Biochemist: The target is a SpoIIAA-like protein from Marichromatium.

Target sequence: MLSQLIPAHGVSVSPDVVRQVLATAFAIDDGLLGDAVTIRVSGVSDDQNAMLMAELLLDRLCRVSGRVLVDVRRLHGRPSLASVYFLMRELPLRQHPPREVAILEREALRAHAEFHRTTAANTGVCFTYFFDVAAACAWLAAGR

Starting minibinder sequence: SFKIDLYKARLIVILVRLYEGDGNDNDEEDFKEIHKKMEKEVENDPSLSEEERKMYKEILKVLEKIFKELWKEWKEKKAAQ

Computed backbone of the complex, before any changes:
């Protein structure tokens, strides 16, 4: 897979080639929930991309303060529970700015979300899940 | 293996930041340090097959080539400011 993305001989790395090499099955974007700005994650999550997704999200979260909502409702698939366990133990604990993080998730994935939250808490990473859009919106509004 | 995936992810984060114009002066030193750590882990991980080891070594070469181009472009843009 990666060998197909190596530039041809004599061709320098262009922005288009970089975008192809860094292209993933997921995207992390600024989003809106009502009038509030959120972080939106979409596409596909699996064991192969879980670490990259986590590192990109943490990098983004380290540059914000206050209440931040990460909306993962359009993200399909999730890492296995084993991957979540090892991911949370291998991620470096970050000294972070004063921020409160919540994740907006689909109800169908509540059990996976609770495992993730508990596993993260055991490594010192704390966040809240919402499964209801109105509750998430109220939470964001209350922290502004 | 998870360590190798962690190092790979951290290298990619640096590349993404450089690609998006959000580089910083420490990126070259950080990239080289993490690249060396990944290289050592790939060489010493007993759970890797010979084929997996070759694959990760190729990945390291590709990431380094991309870094050199992005770093050069970032430094040129910064110098023009």
């Amino acid at each position: 897979m990666l060998s197909q993305l190596i530039p041809a001989h004599g061709v320098s790395v262009s922005p288009d080639v970089v975008r192809q090499v860094l292209a993933t099955a997921f995207a992390i974007d600024d989003g809106l929930l009502g009038d509030a700005v959120t972080i939106r994650v979409s596409g596909v999550s699996d064991d192969q991309n879980a670490m990259l997704m986590a590192e990109l999200l943490l990098d983004r979260l380290c540059r914000v303060s206050g209440r931040v909502l990460v909306d993962v409702r359009r993200l399909h698939g999730r890492p296995s529970l084993a991957s979540v366990y090892f991911l949370m133990r291998e991620l470096p604990l970050r000294q972070h700015p004063p921020r409160e993080v919540a994740i907006l998730e689909r109800e169908a994935l509540r059990a996976h979300a609770e495992f993730h939250r508990t596993t993260a808490a055991n490594t010192g990473v704390c966040f809240t899940y919402f499964f209801d859009v109105a509750a998430a919106c109220a939470w964001l509004a209350a922290g502004r | 293996s998870f360590k190798i995936d962690l190092y790979k992810a951290r290298l990619i984060v640096i590349l993404v930041r450089l690609y998006e114009g959000d580089g910083n002066d420490n990126d070259e030193e950080d990239f080289k340090e993490i690249h060396k750590k990944m290289e050592k882990e790939v060489e010493n991980d007993p759970s890797l097959s010979e084929e997996e080891r070759k694959m990760y070594k190729e990945i390291l070469k590709v990431l380094e080539k991309i870094f050199k181009e992005l770093w050069k472009e970032w430094k040129e843009k910064k110098a023009a400011q």

All structures here are predicted, and every binding outcome is computed from them rather than measured.

The first trial changes the binder's valine 13 to tyrosine and arginine 17 to methionine. Does predicted binding go down?

Structural biologist: Yes, it goes down. On binder helix 1, Val13 rests against the target's Glu55, Leu56 and Asp59, and Arg17 forms a salt bridge with that aspartate. The variant cannot be placed reliably. Tyrosine may crowd the site, and methionine cannot supply the charge. The starting design remains the parent, the best so far and the base for the next trial.

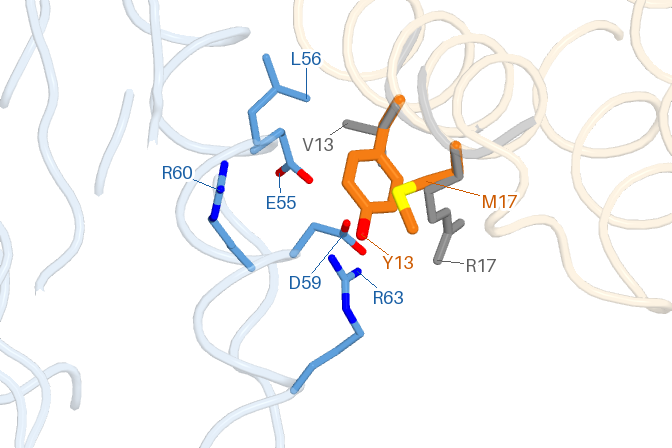
Valine 13 to tyrosine and arginine 17 to methionine on the parent's pose, with old side chains gray, new ones orange, and target residues including Glu55, Leu56 and Asp59 blue. Only one of the repeated predictions is pictured each time, with dashes for its possible hydrogen bonds; the text goes by what most predictions agree on, which may be fewer bonds.

Biochemist: With alanine 9 to glycine and isoleucine 12 to leucine, is the binder predicted to bind more strongly?

Structural biologist: No, more weakly, and its pose is uncertain. In the parent's helix 1, Ala9 nestles among the target's Met51, Leu52 and Glu55, while Ile12 meets that same leucine. Glycine removes a methyl group and tends to loosen helices, and leucine branches differently. Either could disturb the fit.

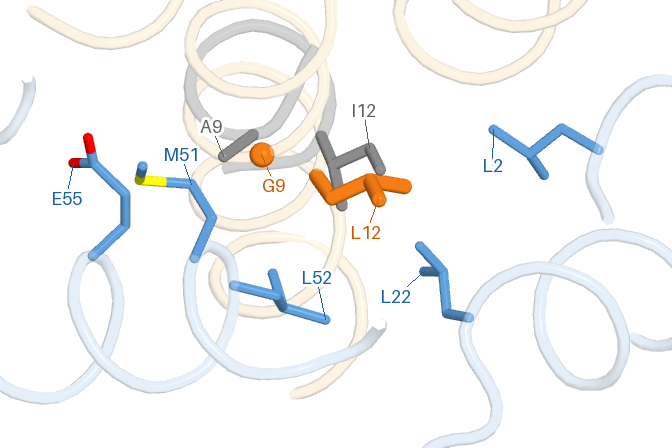
Alanine 9 to glycine and isoleucine 12 to leucine, with target Met51, Leu52 and Glu55.

Biochemist: A quick check on the binder's alanine 9 to leucine alone: gain, loss or wash?

Structural biologist: A predicted loss, with no dependable pose. The space between target Met51, Leu52 and Glu55 probably accommodates a methyl group but little more, so leucine may push the helix away.

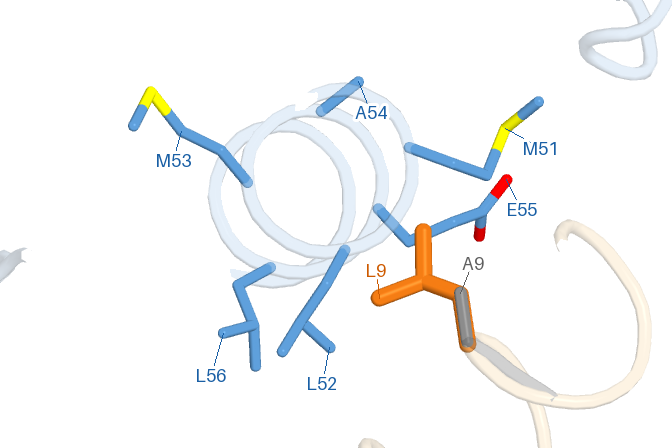
Alanine 9 to leucine on the parent's pose, with target Met51, Leu52 and Glu55.

Biochemist: Are isoleucine 66 to arginine and leucine 70 to phenylalanine, on binder helix 3, predicted to strengthen or weaken binding?

Structural biologist: They are predicted to weaken it. The parent's Ile66 and Leu70 lie against the target's Val21 and Val18, respectively, and the variant finds no clear placement. That nonpolar patch may resist a buried charge, a bulky ring, or both.

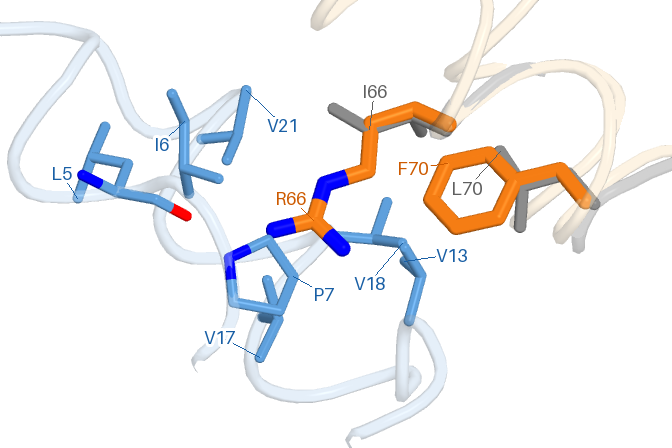
Isoleucine 66 to arginine and leucine 70 to phenylalanine on the parent's pose, with target Val18 and Val21.

Biochemist: Suppose the binder takes aspartate 5 to lysine and valine 62 to leucine. Is binding predicted to drop?

Structural biologist: No, it is predicted to rise greatly, and this becomes the parent. On binder helix 1, Asp5 only grazes target Met51, whereas Lys5 lies against it, plausibly using its long hydrocarbon stem. On helix 3, Val62 contacts target Ile6, while the longer Leu62 reaches target Val13 and Val18. The binder shifts, and its Phe2 also picks up target Met51. Better nonpolar packing may explain the gain, but neither replacement can take sole credit.

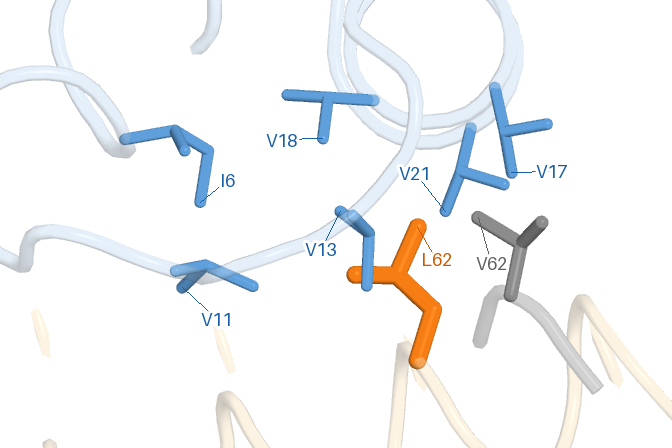
Valine 62 to leucine, with target Ile6, Val13 and Val18.

Biochemist: Tell me what the binder's leucine 6 to glutamate and glutamate 73 to alanine do to predicted affinity.

Structural biologist: They lower it sharply, leaving the pose unresolved. The parent's Leu6, on helix 1, touches target Met51, Glu55 and Pro92, while its Glu73, on helix 3, has no consistent partner. Placing an acid beside target Glu55 is the likelier problem, though this trial does not isolate it.

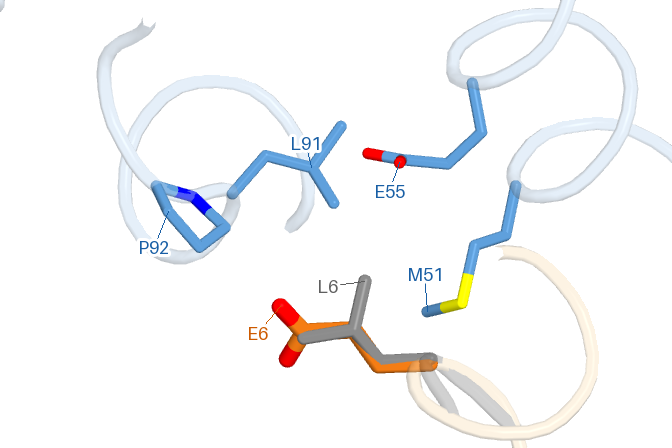
Leucine 6 to glutamate on the parent's pose, with target Met51, Glu55 and Pro92.

Biochemist: After the binder replacements phenylalanine 2 to isoleucine and leucine 62 to tryptophan, does predicted binding go down?

Structural biologist: Yes, it goes down. Phe2, on binder helix 1, contacts the target's Met51, Phe86 and Glu90, and isoleucine loses the Phe86 contact. Tryptophan at 62 trades target Val13 and Val18 for Pro7, Val17 and Val21, and the binder moves. The cost may come from losing the aromatic pairing or from making room for tryptophan.

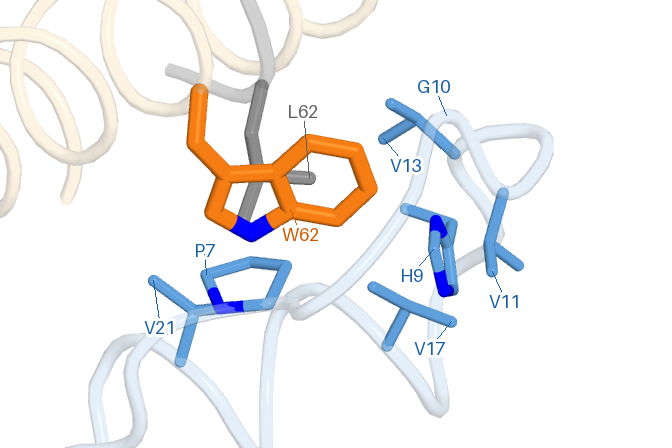
Leucine 62 to tryptophan, with target Pro7, Val17 and Val21.

Biochemist: Is a binder with phenylalanine 2 to asparagine and leucine 6 to tryptophan predicted to bind more strongly?

Structural biologist: No, far more weakly, with no trustworthy pose. The parent's Phe2 and Leu6 together cover a patch that includes target Met51, Phe86 and Pro92. Asparagine may be too small and polar for it, and tryptophan too large for leucine's place.

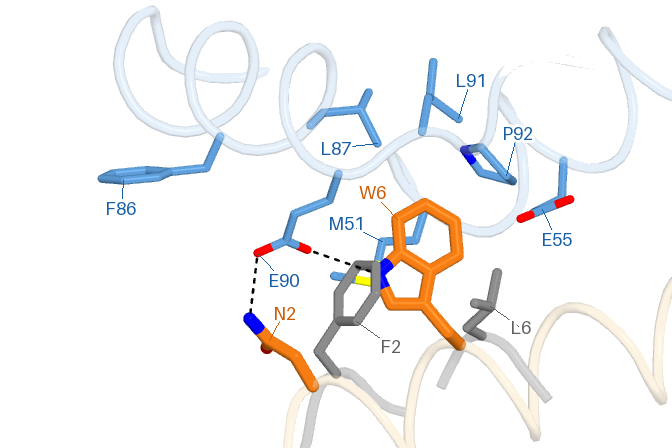
Phenylalanine 2 to asparagine and leucine 6 to tryptophan, with target Met51, Phe86 and Pro92.

Biochemist: The binder's phenylalanine 2 to tyrosine with leucine 6 to glutamate: gain, loss or wash?

Structural biologist: A large predicted loss, and the placement is unclear. Tyrosine keeps the ring that meets target Phe86 but adds a hydroxyl. Glutamate again replaces a nonpolar contact near target Glu55. Both trials containing it fare badly, which suggests charge repulsion without clearing tyrosine.

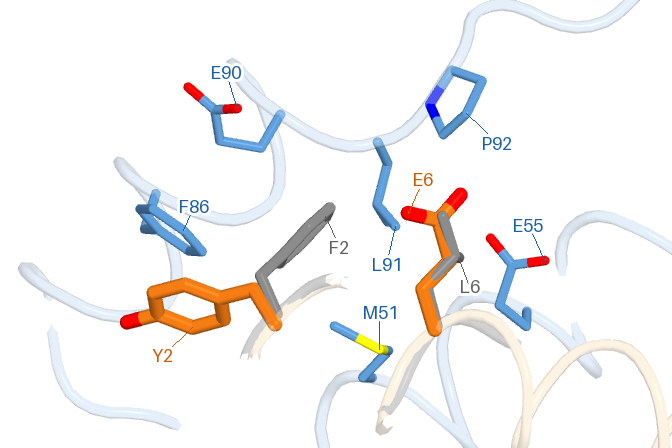
Phenylalanine 2 to tyrosine and leucine 6 to glutamate on the parent's pose, with target Glu55 and Phe86.

Biochemist: Are the binder's arginine 10 to tyrosine and valine 13 to asparagine expected to strengthen or weaken binding?

Structural biologist: They are expected to weaken it greatly. On the parent's helix 1, Arg10 makes a salt bridge with target Glu55, and Val13 fits against target Glu55, Leu56 and Asp59. No reliable pose emerges, but tyrosine cannot keep the ion pair, and polar asparagine probably fills valine's place poorly.

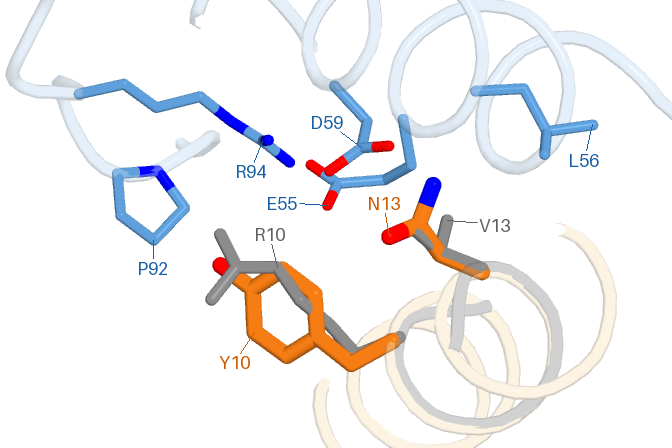
Arginine 10 to tyrosine and valine 13 to asparagine on the parent's pose, with target Glu55, Leu56 and Asp59.

Biochemist: Assume phenylalanine 2 to glycine and arginine 10 to lysine enter the binder. Is binding predicted to drop?

Structural biologist: Yes, steeply, and the modelled arrangement is doubtful. Glycine removes the whole side chain that meets target Met51, Phe86 and Glu90. Lysine keeps the positive charge but may reach target Glu55 less well than arginine. Whether it would be tolerated alone is unknown.

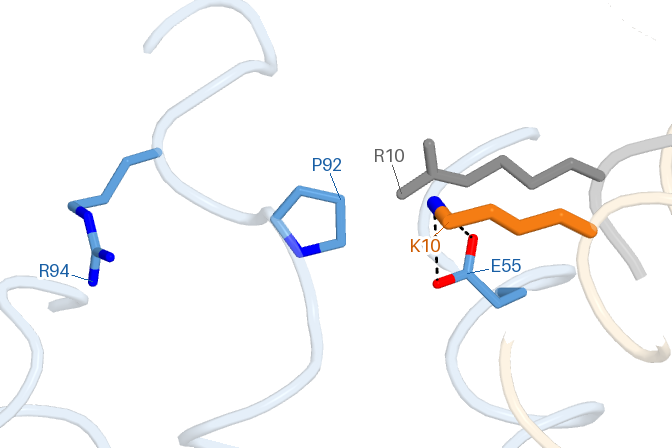
Arginine 10 to lysine, with target Glu55, Pro92 and Arg94.

Biochemist: What does the binder's glutamate 73 to arginine do to predicted affinity?

Structural biologist: It raises it, and this variant becomes the parent. Glu73 on binder helix 3 has no lasting contact, and arginine merely brushes target Val13 and Pro15. The pose adjusts, however: binder Tyr19 gains target Val18 and Leu22, and binder Ile59 gains target Leu2, while binder Leu62 lets go of target Val13. The benefit may therefore come indirectly, through repacking.

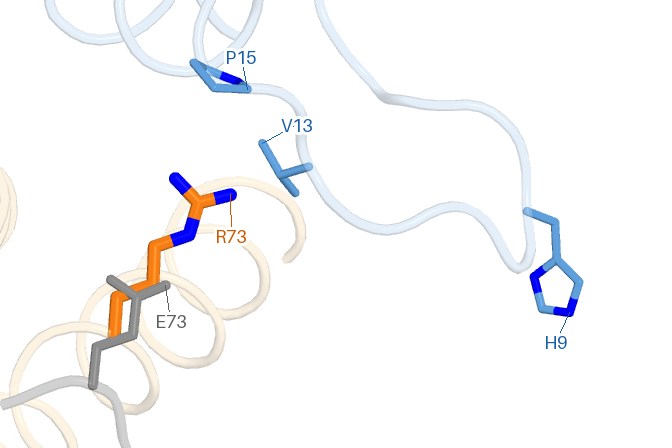
Glutamate 73 to arginine, with target His9, Val13 and Pro15.

Biochemist: With leucine 6 to arginine and leucine 70 to valine in the binder, does predicted binding go down?

Structural biologist: Yes, a long way. Binder Arg6 keeps target Met51 and Glu55, exchanges Pro92 for Glu90 and Leu91, and forms a salt bridge with Glu55. But binder Arg10 loses its own bridge to that glutamate, so the arginines may compete. The shorter Val70 only skims target Val18, which Leu70 covers. Binder Leu62 and Ile66 also lose target Val21 and Val13, respectively. A new salt bridge need not repay what is lost around it.

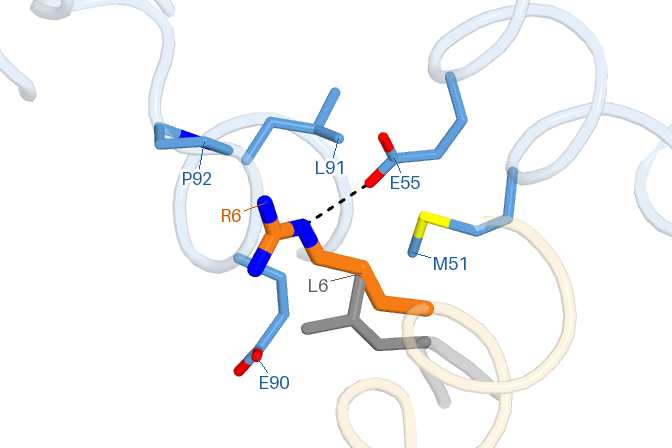
Leucine 6 to arginine, with target Met51, Glu55, Glu90 and Leu91.

Biochemist: Is a binder with arginine 10 to tryptophan and glutamate 58 to histidine predicted to bind more strongly?

Structural biologist: No, much more weakly, without a settled pose. The parent's Arg10 pairs with target Glu55 and touches Pro92, while its Glu58, on helix 3, leans on target Ile6. Tryptophan removes a positive charge near target Arg94, but losing the salt bridge probably outweighs that relief. Histidine may contribute too.

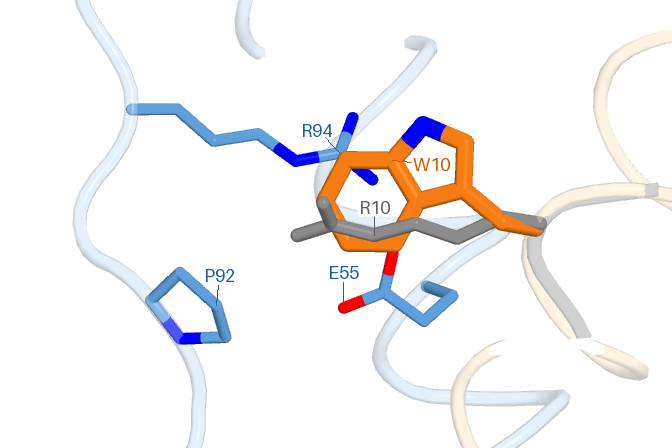
Arginine 10 to tryptophan on the parent's pose, with target Glu55, Pro92 and Arg94.

Biochemist: Leucine 6 to phenylalanine and arginine 17 to leucine in the binder: gain, loss or wash?

Structural biologist: A large predicted loss, with no convincing placement. Phenylalanine is nonpolar but may be the wrong shape for leucine's site among target Met51, Glu55 and Pro92. Leucine at 17 cannot form the salt bridge to target Asp59, which could also account for the drop.

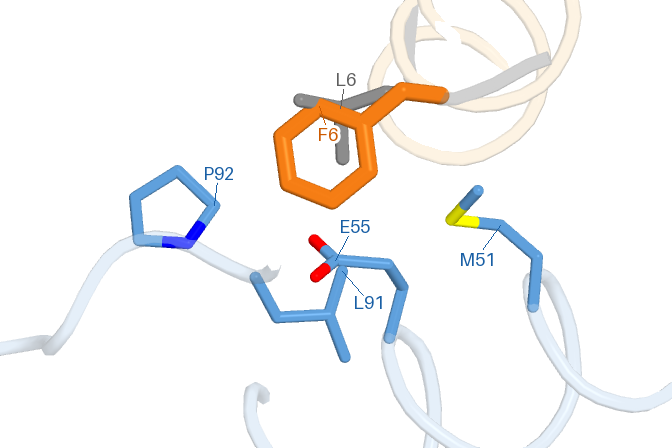
Leucine 6 to phenylalanine on the parent's pose, with target Met51, Glu55 and Pro92.

Biochemist: Is aspartate 22 to phenylalanine, in a binder loop, predicted to strengthen or weaken binding?

Structural biologist: It is predicted to weaken it greatly. Asp22 makes only glancing contact with target Arg63, and phenylalanine finds no regular partner. A lost charge attraction or an altered loop is possible, but the contacts do not explain so large an effect.

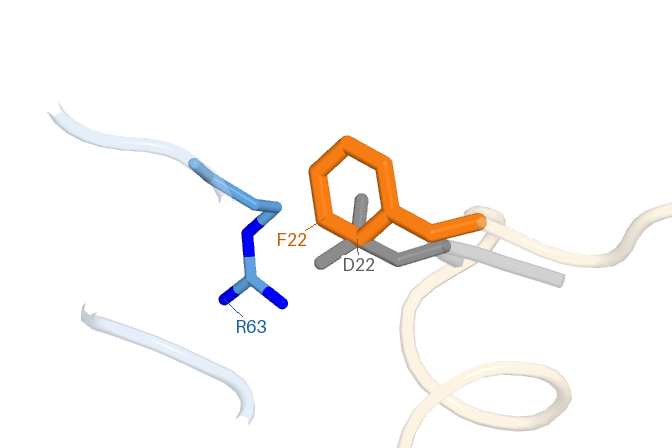
Aspartate 22 to phenylalanine, with target Arg63.

Biochemist: Suppose the binder changes arginine 17 to asparagine. Is binding predicted to drop?

Structural biologist: Yes, severely, and the pose becomes uncertain. Binder Arg17 lies along target Asp59 and forms a salt bridge with it, despite the nearby positive charge of target Arg63. Asparagine is short and neutral. This lone replacement shows that the prediction depends on the arginine, probably for both reach and charge.

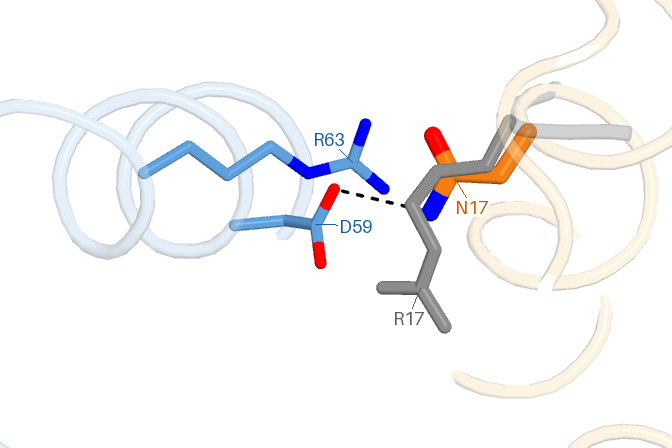
Arginine 17 to asparagine, with target Asp59 and Arg63.

Biochemist: Tell me what the binder's valine 16 to threonine and isoleucine 66 to valine do to predicted affinity.

Structural biologist: They raise it, and both are kept. On binder helix 1, Val16 touches target Leu22 and Leu56, while threonine retains only Leu56. On helix 3, Val66 keeps isoleucine's contacts with target Val13, Val18 and Val21. Both replacements preserve branching close to the backbone and may ease the fit, but the contacts reveal neither a clear cause nor which one helps.

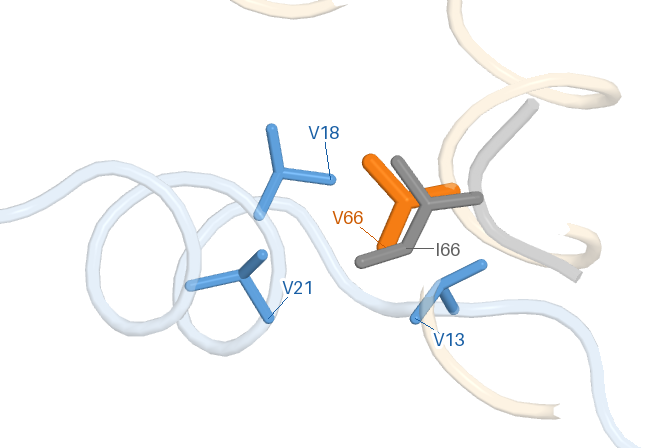
Isoleucine 66 to valine, with target Val13, Val18 and Val21.

Biochemist: Which design is best overall?

Structural biologist: That last variant, which has a confident modelled interface and is predicted to bind far better than the start. It carries aspartate 5 to lysine, valine 16 to threonine, valine 62 to leucine, isoleucine 66 to valine and glutamate 73 to arginine.

Final sequence: SFKIKLYKARLIVILTRLYEGDGNDNDEEDFKEIHKKMEKEVENDPSLSEEERKMYKEILKLLEKVFKELWKRWKEKKAAQ

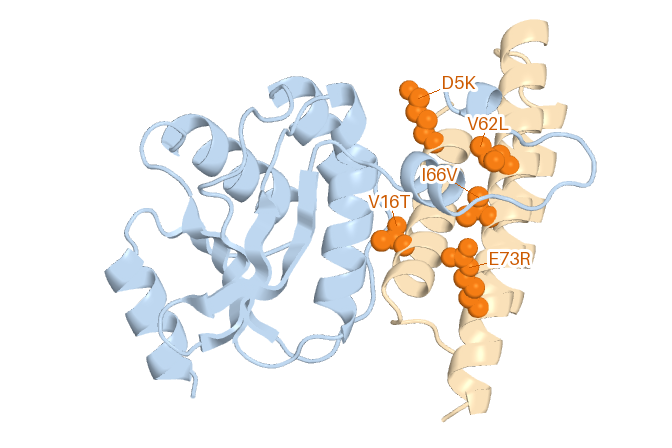
The whole final complex, with the target pale blue, the binder pale orange, and side chains that differ from the start as orange spheres.

Biochemist: So what does this target want from a binder?

Structural biologist: On binder helix 1, the predictions favor arginines at 10 and 17, paired with target Glu55 and Asp59. They also favor nonpolar side chains of the right size: Phe2 against target Met51 and Phe86, Leu6 against target Pro92, a small Ala9 and a branched Ile12 beside target Leu52, and a compact Val13 against target Leu56. Lys5 and Thr16 fit this binder face too.

On binder helix 3, they favor moderate aliphatic side chains, Leu62, Val66 and Leu70, over the nonpolar surface that includes target Leu2, Ile6, Val13, Val18 and Val21. At the edge, binder position 73 does better with arginine than glutamate.

Single replacements argue against leucine at binder position 9, asparagine at 17, and phenylalanine in place of the loop's Asp22. The other warnings come from paired replacements and are less certain. There the predictions disfavor removing the ring at 2, charged or aromatic residues at 6, giving up arginine at 10, bulky or polar residues at 13, and large rings or a charge within helix 3's nonpolar patch.